# An antibody Fv against a Brevundimonas acyl carrier protein

The surface that this Fv covered on the acyl carrier protein of an unclassified Brevundimonas was part loop and part helix, mixing polar groups with exposed hydrophobic side chains. All structures and effects on binding described here came from computation, and none was tested by experiment.

Target sequence: MSENPAERSLSLVTKVIASEFGVDASQITPATVAGDILGWDSFSHGSVILELENEIGTILPLERTLELQTVGELAQLIEEFLN

Starting Fv: VH: EVQLVESGGGLIQPGGSLRLSCAASGLTNSRAAMSWVRQAPGKGLEWVSVIFVQGFTFYADSVKGRFTISRDNSKNTLYLQMNSLRAEDTAVYYCARYERAFDSWGQGTLVTVSS VL: DIQMTQSPSSLSASVGDRVTITCQASQDIGKNLNWYQQKPGKAPKLLIYDATRLQTGVPSRFSGSGSGTDFTFTISSLQPEDIATYYCQQTEQFPVTFGQGTRLEIK

The predicted pose of the binder on its target:
Amino acid sequence: MSENPAERSLSLVTKVIASEFGVDASQITPATVAGDILGWDSFSHGSVILELENEIGTILPLERTLELQTVGELAQLIEEFLN
Amino acid sequence: EVQLVESGGGLIQPGGSLRLSCAASGLTNSRAAMSWVRQAPGKGLEWVSVIFVQGFTFYADSVKGRFTISRDNSKNTLYLQMNSLRAEDTAVYYCARYERAFDSWGQGTLVTVSS
Amino acid sequence: DIQMTQSPSSLSASVGDRVTITCQASQDIGKNLNWYQQKPGKAPKLLIYDATRLQTGVPSRFSGSGSGTDFTFTISSLQPEDIATYYCQQTEQFPVTFGQGTRLEIK
Repeated sequence: MSENPAERSLSLVTKVIASEFGVDASQITPATVAGDILGWDSFSHGSVILELENEIGTILPLERTLELQTVGELAQLIEEFLN
Repeated sequence: EVQLVESGGGLIQPGGSLRLSCAASGLTNSRAAMSWVRQAPGKGLEWVSVIFVQGFTFYADSVKGRFTISRDNSKNTLYLQMNSLRAEDTAVYYCARYERAFDSWGQGTLVTVSS
Repeated sequence: DIQMTQSPSSLSASVGDRVTITCQASQDIGKNLNWYQQKPGKAPKLLIYDATRLQTGVPSRFSGSGSGTDFTFTISSLQPEDIATYYCQQTEQFPVTFGQGTRLEIK
């Protein structure tokens, strides 16, 4: 049985963040903020978004993602763009 | 090894325009964000602008609406179009590549805005 | 905008001394703080990223510590070639901002 859209979004975002910053995916929760992840700054945020775009095959609104504070909020935004 | 070389600096009157270029070589990945950082004579560093590989840009408030950053990924070249120049824009302009920080810098090009 | 305040603005020390420079952010930036060295007439050079991580090729006498709003840069044993101006920089949010710099001289 496939994950529902919310579970898929969170799983995808978690995977990308874990890979980008070299951290264990189990350390990432919906409440995680960029400050909890070493190396996640305003510049590397763009890299996260680029990798998410590659994974889902569509362009994401980078400006909106900069307004978000948590992994959960990012996953919720990504959910809007899943097929 | 990454090398960045700025060009296009010079003397210009207030209200004038100037276009800076930054030629990049030795880049194995062209996905890094590129920035302009300036330094007025005898002063500290001031970030000016960034462009991401996707084309998104951000600017310091002091240059917003007057400066435009752009990149030509096929030529590995970064540009800064500077319009409506003011005396306070006088500075050495560096281009810089961002990996985990500004890890590569050019030598800088001097822009002097004076009557 | 996040303001970065360095202390001191300048200092003079002897070869072999331990040198400490501080940087304070106007709001919490986590560990999104970098340190640069700039020698006269040269471009800045990255020394430390993510508050504590030493850039490749940088001597181990350089170190950084801190998180949140208070950060420290240390040269454990000052060498003659360390004459430079040092800058901290936050990258937590745009516009990214530098400290005003600390000019280091050898007595």

Numbering is sequential along each chain. Binder residues carry the prefix VH or VL, and unprefixed residues belong to the target. Both binder chains surrounded target F43. VL also covered the stretch from L38 to S42, while CDR-H2 lay against the helical residues G46, L50, L62, E63 and L66. Each variant was built on, and compared with, the best design up to that point, called the reference.

## The rim around F43

VL D50E + VL F94I scored level with the starting design. The longer acid in CDR-L2 kept its contact with target L38 and reached G39. In CDR-L3, the isoleucine stayed against S42 but lost the phenylalanine's contact with F43, while VH F58 gained one with E63. These small gains and losses may have offset each other.

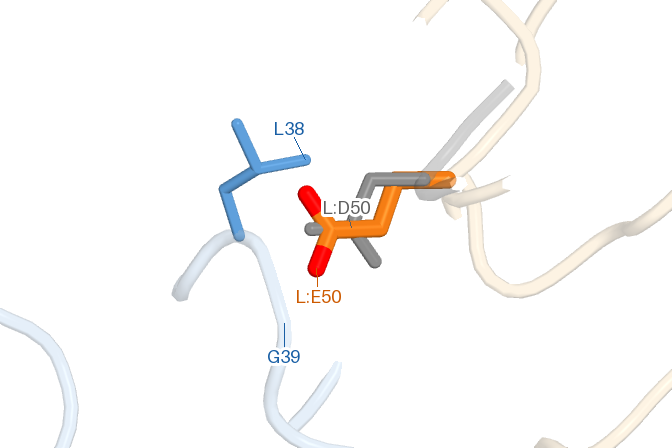
VL D50E beside target L38 and G39, with the old side chain gray, the new one orange and target residues blue. In every panel, a dashed line is a polar contact in that particular model; only those that persist from model to model count as bonds in the text.

VH F52H + VL N32T was predicted to weaken binding. In CDR-H2, VH F52 had rested on target F43 and G46; histidine instead formed hydrogen bonds to S47 and the F43 backbone. In CDR-L1, the threonine still touched D41 but lacked the asparagine's hydrogen bond to the W40 backbone. The new polar contacts apparently did not repay the losses, though neither change was tested alone.

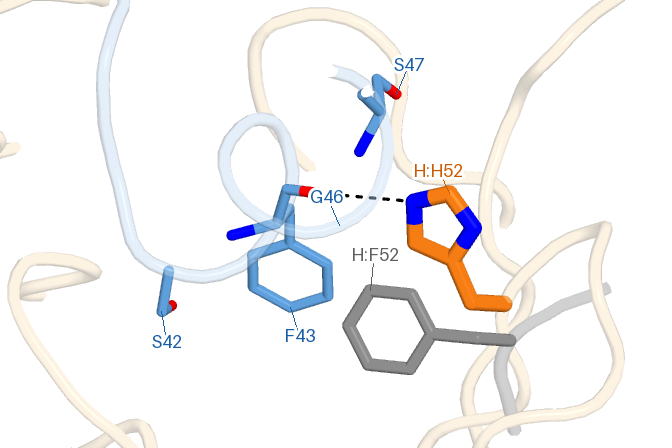
VH F52H with target S42, F43, G46 and S47.

VH F56W + VL T91R scored far below the reference, and the complex could not be modeled reliably. VH F56 had lain against target L62 and E63. VL T91, in CDR-L3, had touched F43 and hydrogen-bonded to D41 through its side chain and to S42 through its backbone. A long arginine might not fit so closely engaged a site, but the bulkier tryptophan could also have been responsible.

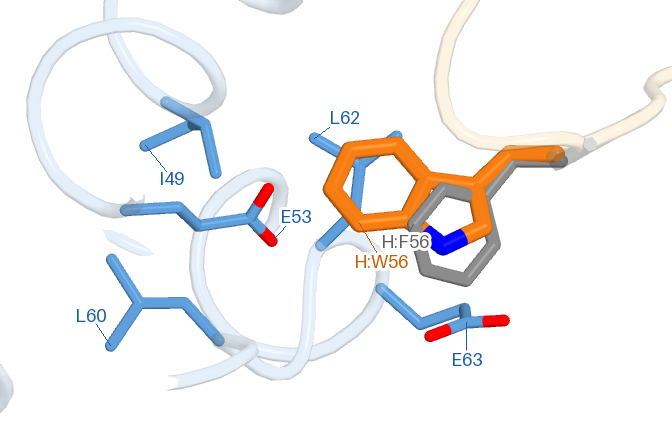
VH F56W, laid onto the reference pose, near target I49, E53, L60, L62 and E63.

## The outer edges of the site

VH Q54N left predicted binding essentially unchanged. The shorter amide in CDR-H2 remained against target L50 and added a hydrogen bond to E53. Such a bond must compete with water, which may explain why it brought no clear gain.

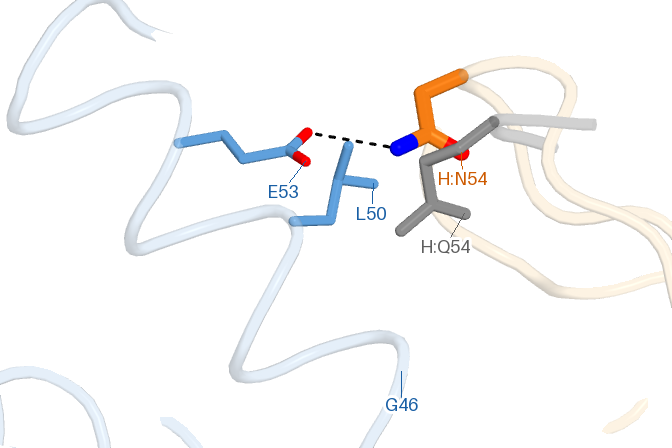
VH Q54N with target G46, L50 and E53.

VL G30Y was predicted to strengthen binding. Glycine at this CDR-L1 position had made no consistent contact, whereas the tyrosine lay against target V33 and G35. A flat ring suits a small hydrophobic side chain next to a glycine, which allows close approach to the backbone, and the added buried surface probably explained the gain. This variant became the reference.

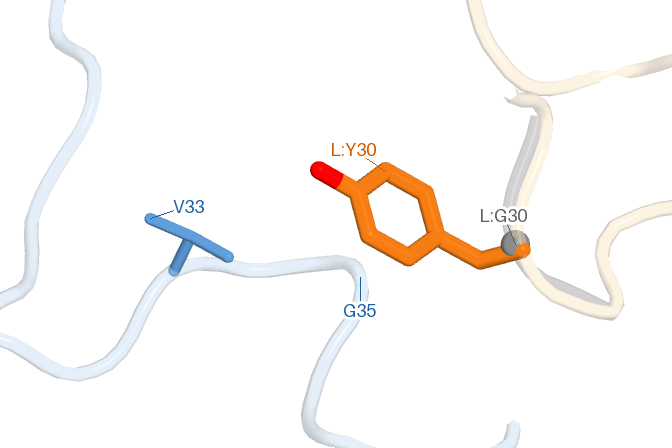
VL G30Y with target V33 and G35.

With VL R53S, the design scored about the same as the new reference. The CDR-L2 arginine had leaned on target L38, and serine no longer reached it reliably. That contact seemed dispensable, perhaps because VL K31 and VL D50 also covered L38.

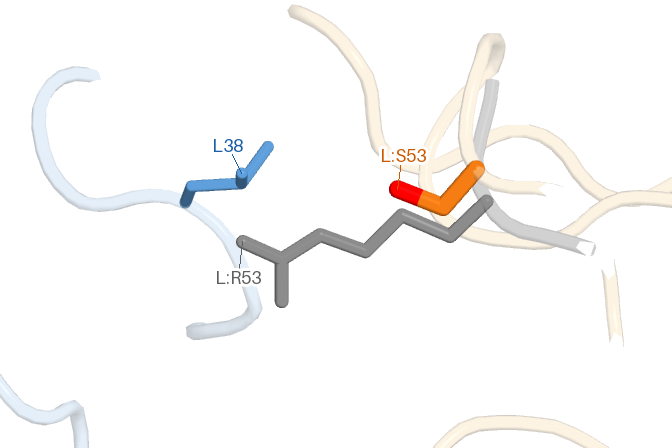
VL R53S beside target L38.

## The CDR3 loops over D41, S42 and F43

VL F94Q made little difference to predicted binding. Glutamine gave up the ring's contact with target F43 but stayed against S42 and hydrogen-bonded to it. Elsewhere, VH A33 gained contact with F43 and VH F52 lost contact with L62. An aromatic ring was evidently not required at VL position 94.

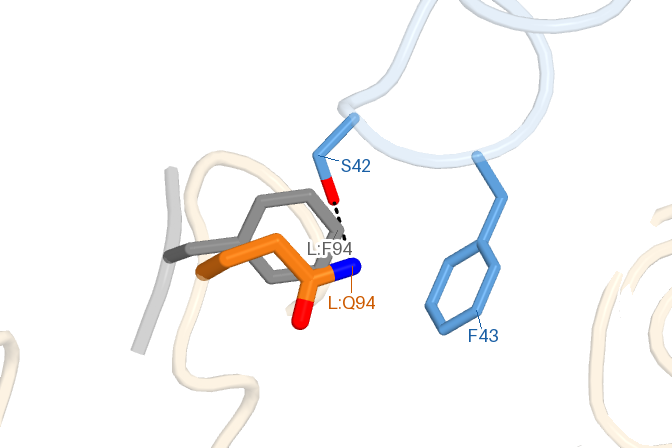
VL F94Q with target S42 and F43.

VH F58H + VH Y98H scored on a par with the reference. The histidine in CDR-H2 lost the phenylalanine's contact with target L66, which VH F56 picked up. The one in CDR-H3 packed less against D41 but preserved the tyrosine's hydrogen bond to it and its contact with F43. A smaller polar ring thus seemed able to do much of the same work.

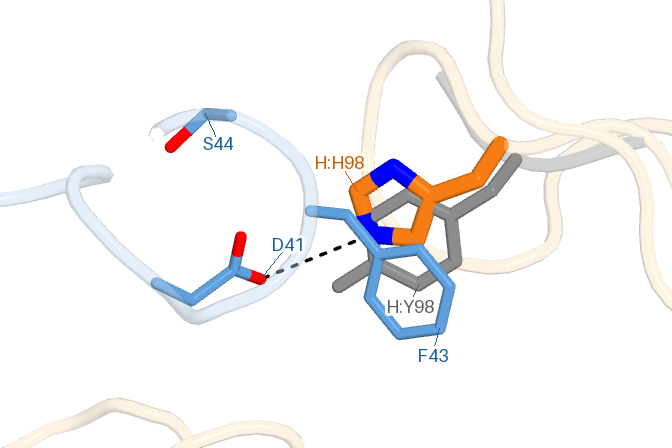
VH Y98H with target D41, F43 and S44.

For VH Y98E, too, the prediction was essentially unchanged. Glutamate still touched target F43, but the hydrogen bond to D41 gave way to a close approach of like charges. That would ordinarily be unfavorable, and the contacts did not explain why it was tolerated.

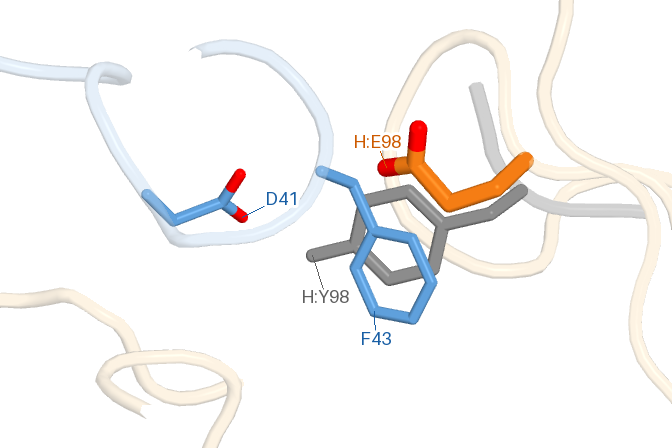
VH Y98E with target D41 and F43.

VL F94S was predicted to impair binding severely. Serine only grazed target S42 and left F43 altogether. VH F58 replaced VH F52 against L62, and a new salt bridge between VH R31 and target E20 did not rescue the design. Since isoleucine and glutamine had also lost F43 without an overall penalty, the likelier problem was too little bulk against S42.

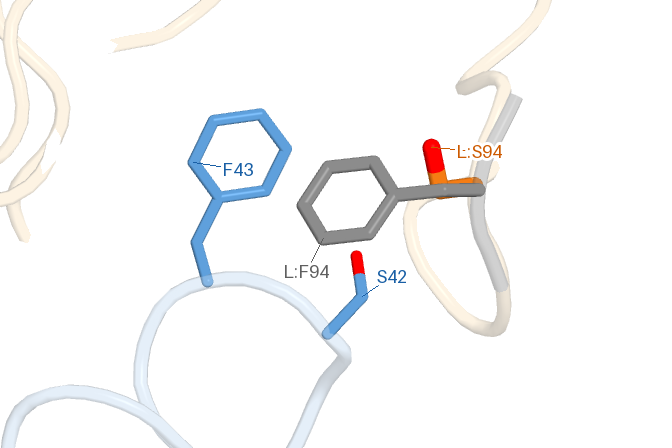
VL F94S with target S42 and F43.

VH Y98L + VL Q93M scored far below the reference and yielded no dependable binding geometry. Leucine could not supply the tyrosine's hydrogen bond to target D41, but the tolerated glutamate had lacked it too. VL Q93, in CDR-L3, had only brushed S42. The earlier contacts therefore offered no clear explanation, and neither change could be singled out.

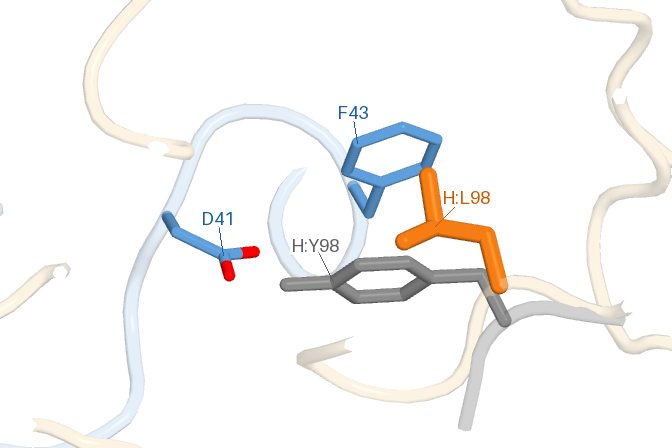
VH Y98L, laid onto the reference pose, near target D41 and F43.

VL F94P was predicted to weaken binding sharply, leaving the placement of the Fv uncertain. Proline removed the large side chain that had covered target S42 and F43. It also restricts the backbone, and so may have distorted the loop through which VL T91 held S42.

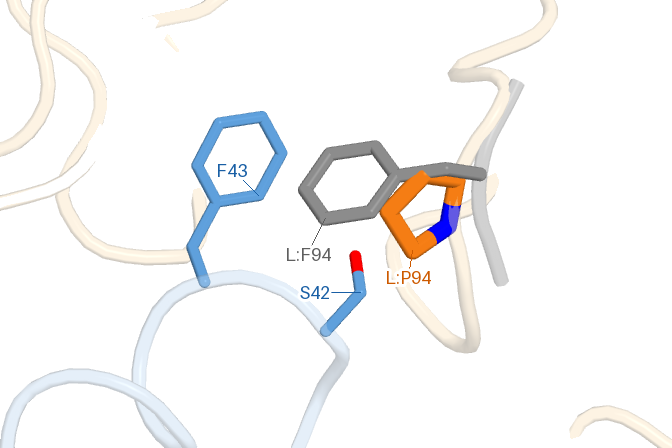
VL F94P, laid onto the reference pose, near target S42 and F43.

VH Y98H + VL V96L fell far below the reference in score. Both new side chains touched target F43, as did VH A33, but the histidine made no hydrogen bond to D41 this time, and VL F94 lost its contact with F43. Because VH Y98H had been tolerated in another pairing, crowding by the larger leucine in CDR-L3 was a plausible cause, although it was not tested alone.

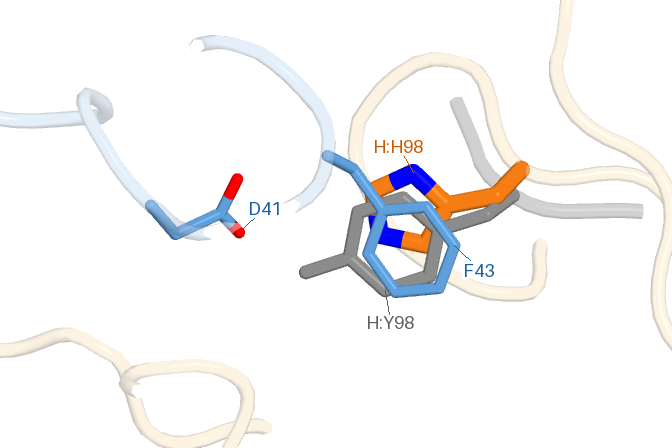
VH Y98H with target D41 and F43.

VH Y98E + VL T91A was predicted to impair binding. Alanine preserved the backbone hydrogen bonds to target S42 but lost the threonine's hydrogen bond to D41 and its contact with F43. D41 now had both VH E98 and VL D50 close by, carrying its own charge. As VH Y98E alone had been neutral, the decline pointed to VL T91A in this background, probably because it removed a remaining hydrogen-bond partner of D41.

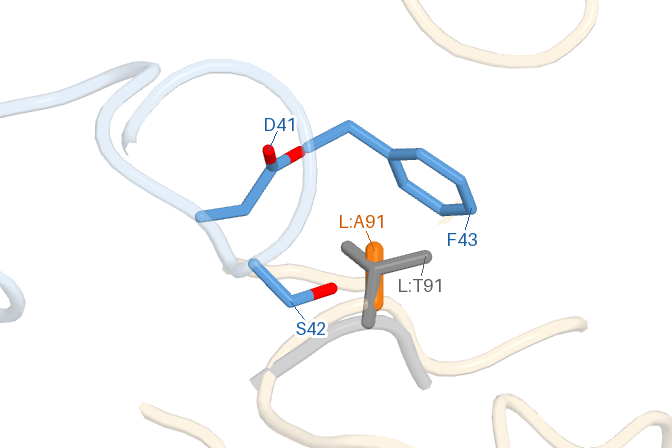
VL T91A with target D41, S42 and F43.

## CDR-H1, CDR-H2 and CDR-L1

VH A33P + VH F56S was predicted to improve binding. In the reference, the CDR-H1 alanine made only marginal contact with target F43; proline sat against it, as suits a nonpolar ring facing an aromatic one. Serine maintained the contact with L62 despite being much smaller than phenylalanine. Fuller enclosure of F43 was a reasonable explanation, but the contributions were not separated. Both changes were carried into the new reference.

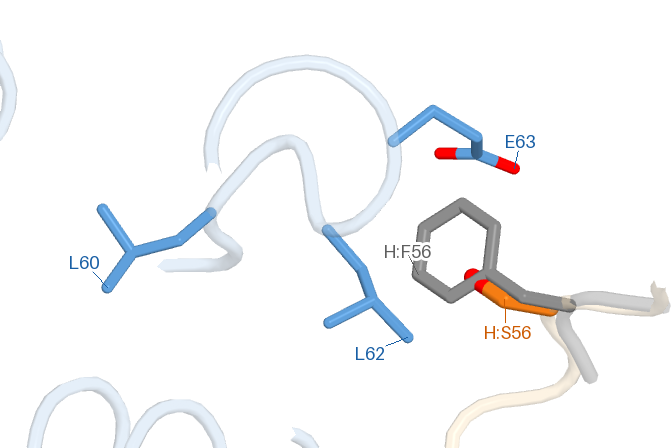
VH F56S with target L60, L62 and E63.

VH P33E + VL N32R scored far below that reference. Neither new side chain held a consistent target contact, so the proline's packing against F43 was lost, along with the asparagine's contact with D41 and hydrogen bond to the W40 backbone. The Fv shifted on the target, and VL F94 lost contact with L66. A charge beside F43, an oversized residue beside D41, or both could have displaced it.

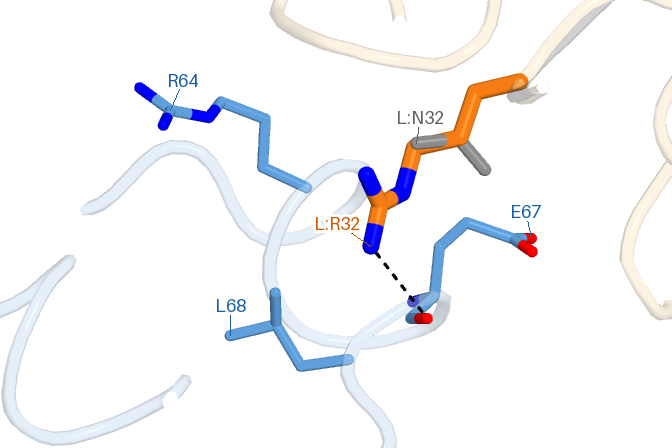
VL N32R, with the earlier binder laid onto the new pose, near target R64, E67 and L68.

## The assembled interface

The best design carried VL G30Y and VH A33P + VH F56S. It scored far above the starting Fv, and its interface was modeled with confidence.

Final Fv: VH: EVQLVESGGGLIQPGGSLRLSCAASGLTNSRAPMSWVRQAPGKGLEWVSVIFVQGSTFYADSVKGRFTISRDNSKNTLYLQMNSLRAEDTAVYYCARYERAFDSWGQGTLVTVSS VL: DIQMTQSPSSLSASVGDRVTITCQASQDIYKNLNWYQQKPGKAPKLLIYDATRLQTGVPSRFSGSGSGTDFTFTISSLQPEDIATYYCQQTEQFPVTFGQGTRLEIK

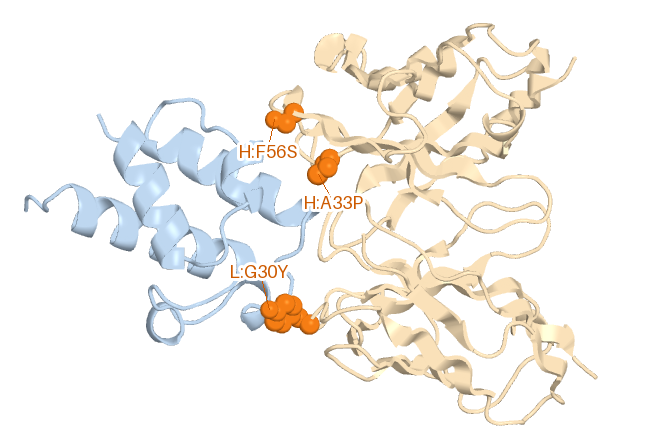
The whole final complex, with the target pale blue, the binder pale orange and side chains that differ from the start as orange spheres.

The predictions favored a largely hydrophobic enclosure for target F43, formed by VH P33, V50, F52, Y98 and F102 together with VL T91, F94 and V96. Beside it, they favored compact polar residues: VL N32 to hydrogen-bond with the W40 backbone, and VL T91 to hold D41 and S42. VL position 94 appeared to need enough bulk to cover S42, whether aromatic, aliphatic or amide. An aromatic ring at VL position 30 usefully extended the interface over V33 and G35.

There was more latitude at VL position 53 and VH positions 54, 56 and 58, and VH position 98 accepted histidine or glutamate in some backgrounds. The predictions argued against serine or proline at VL position 94 and against stripping D41 of its hydrogen-bond partners. With less certainty, since the evidence came from paired changes, they also disfavored larger side chains at VL positions 32, 91 and 96, and polar or charged replacements at VH positions 33 and 52, where the binder closed around F43.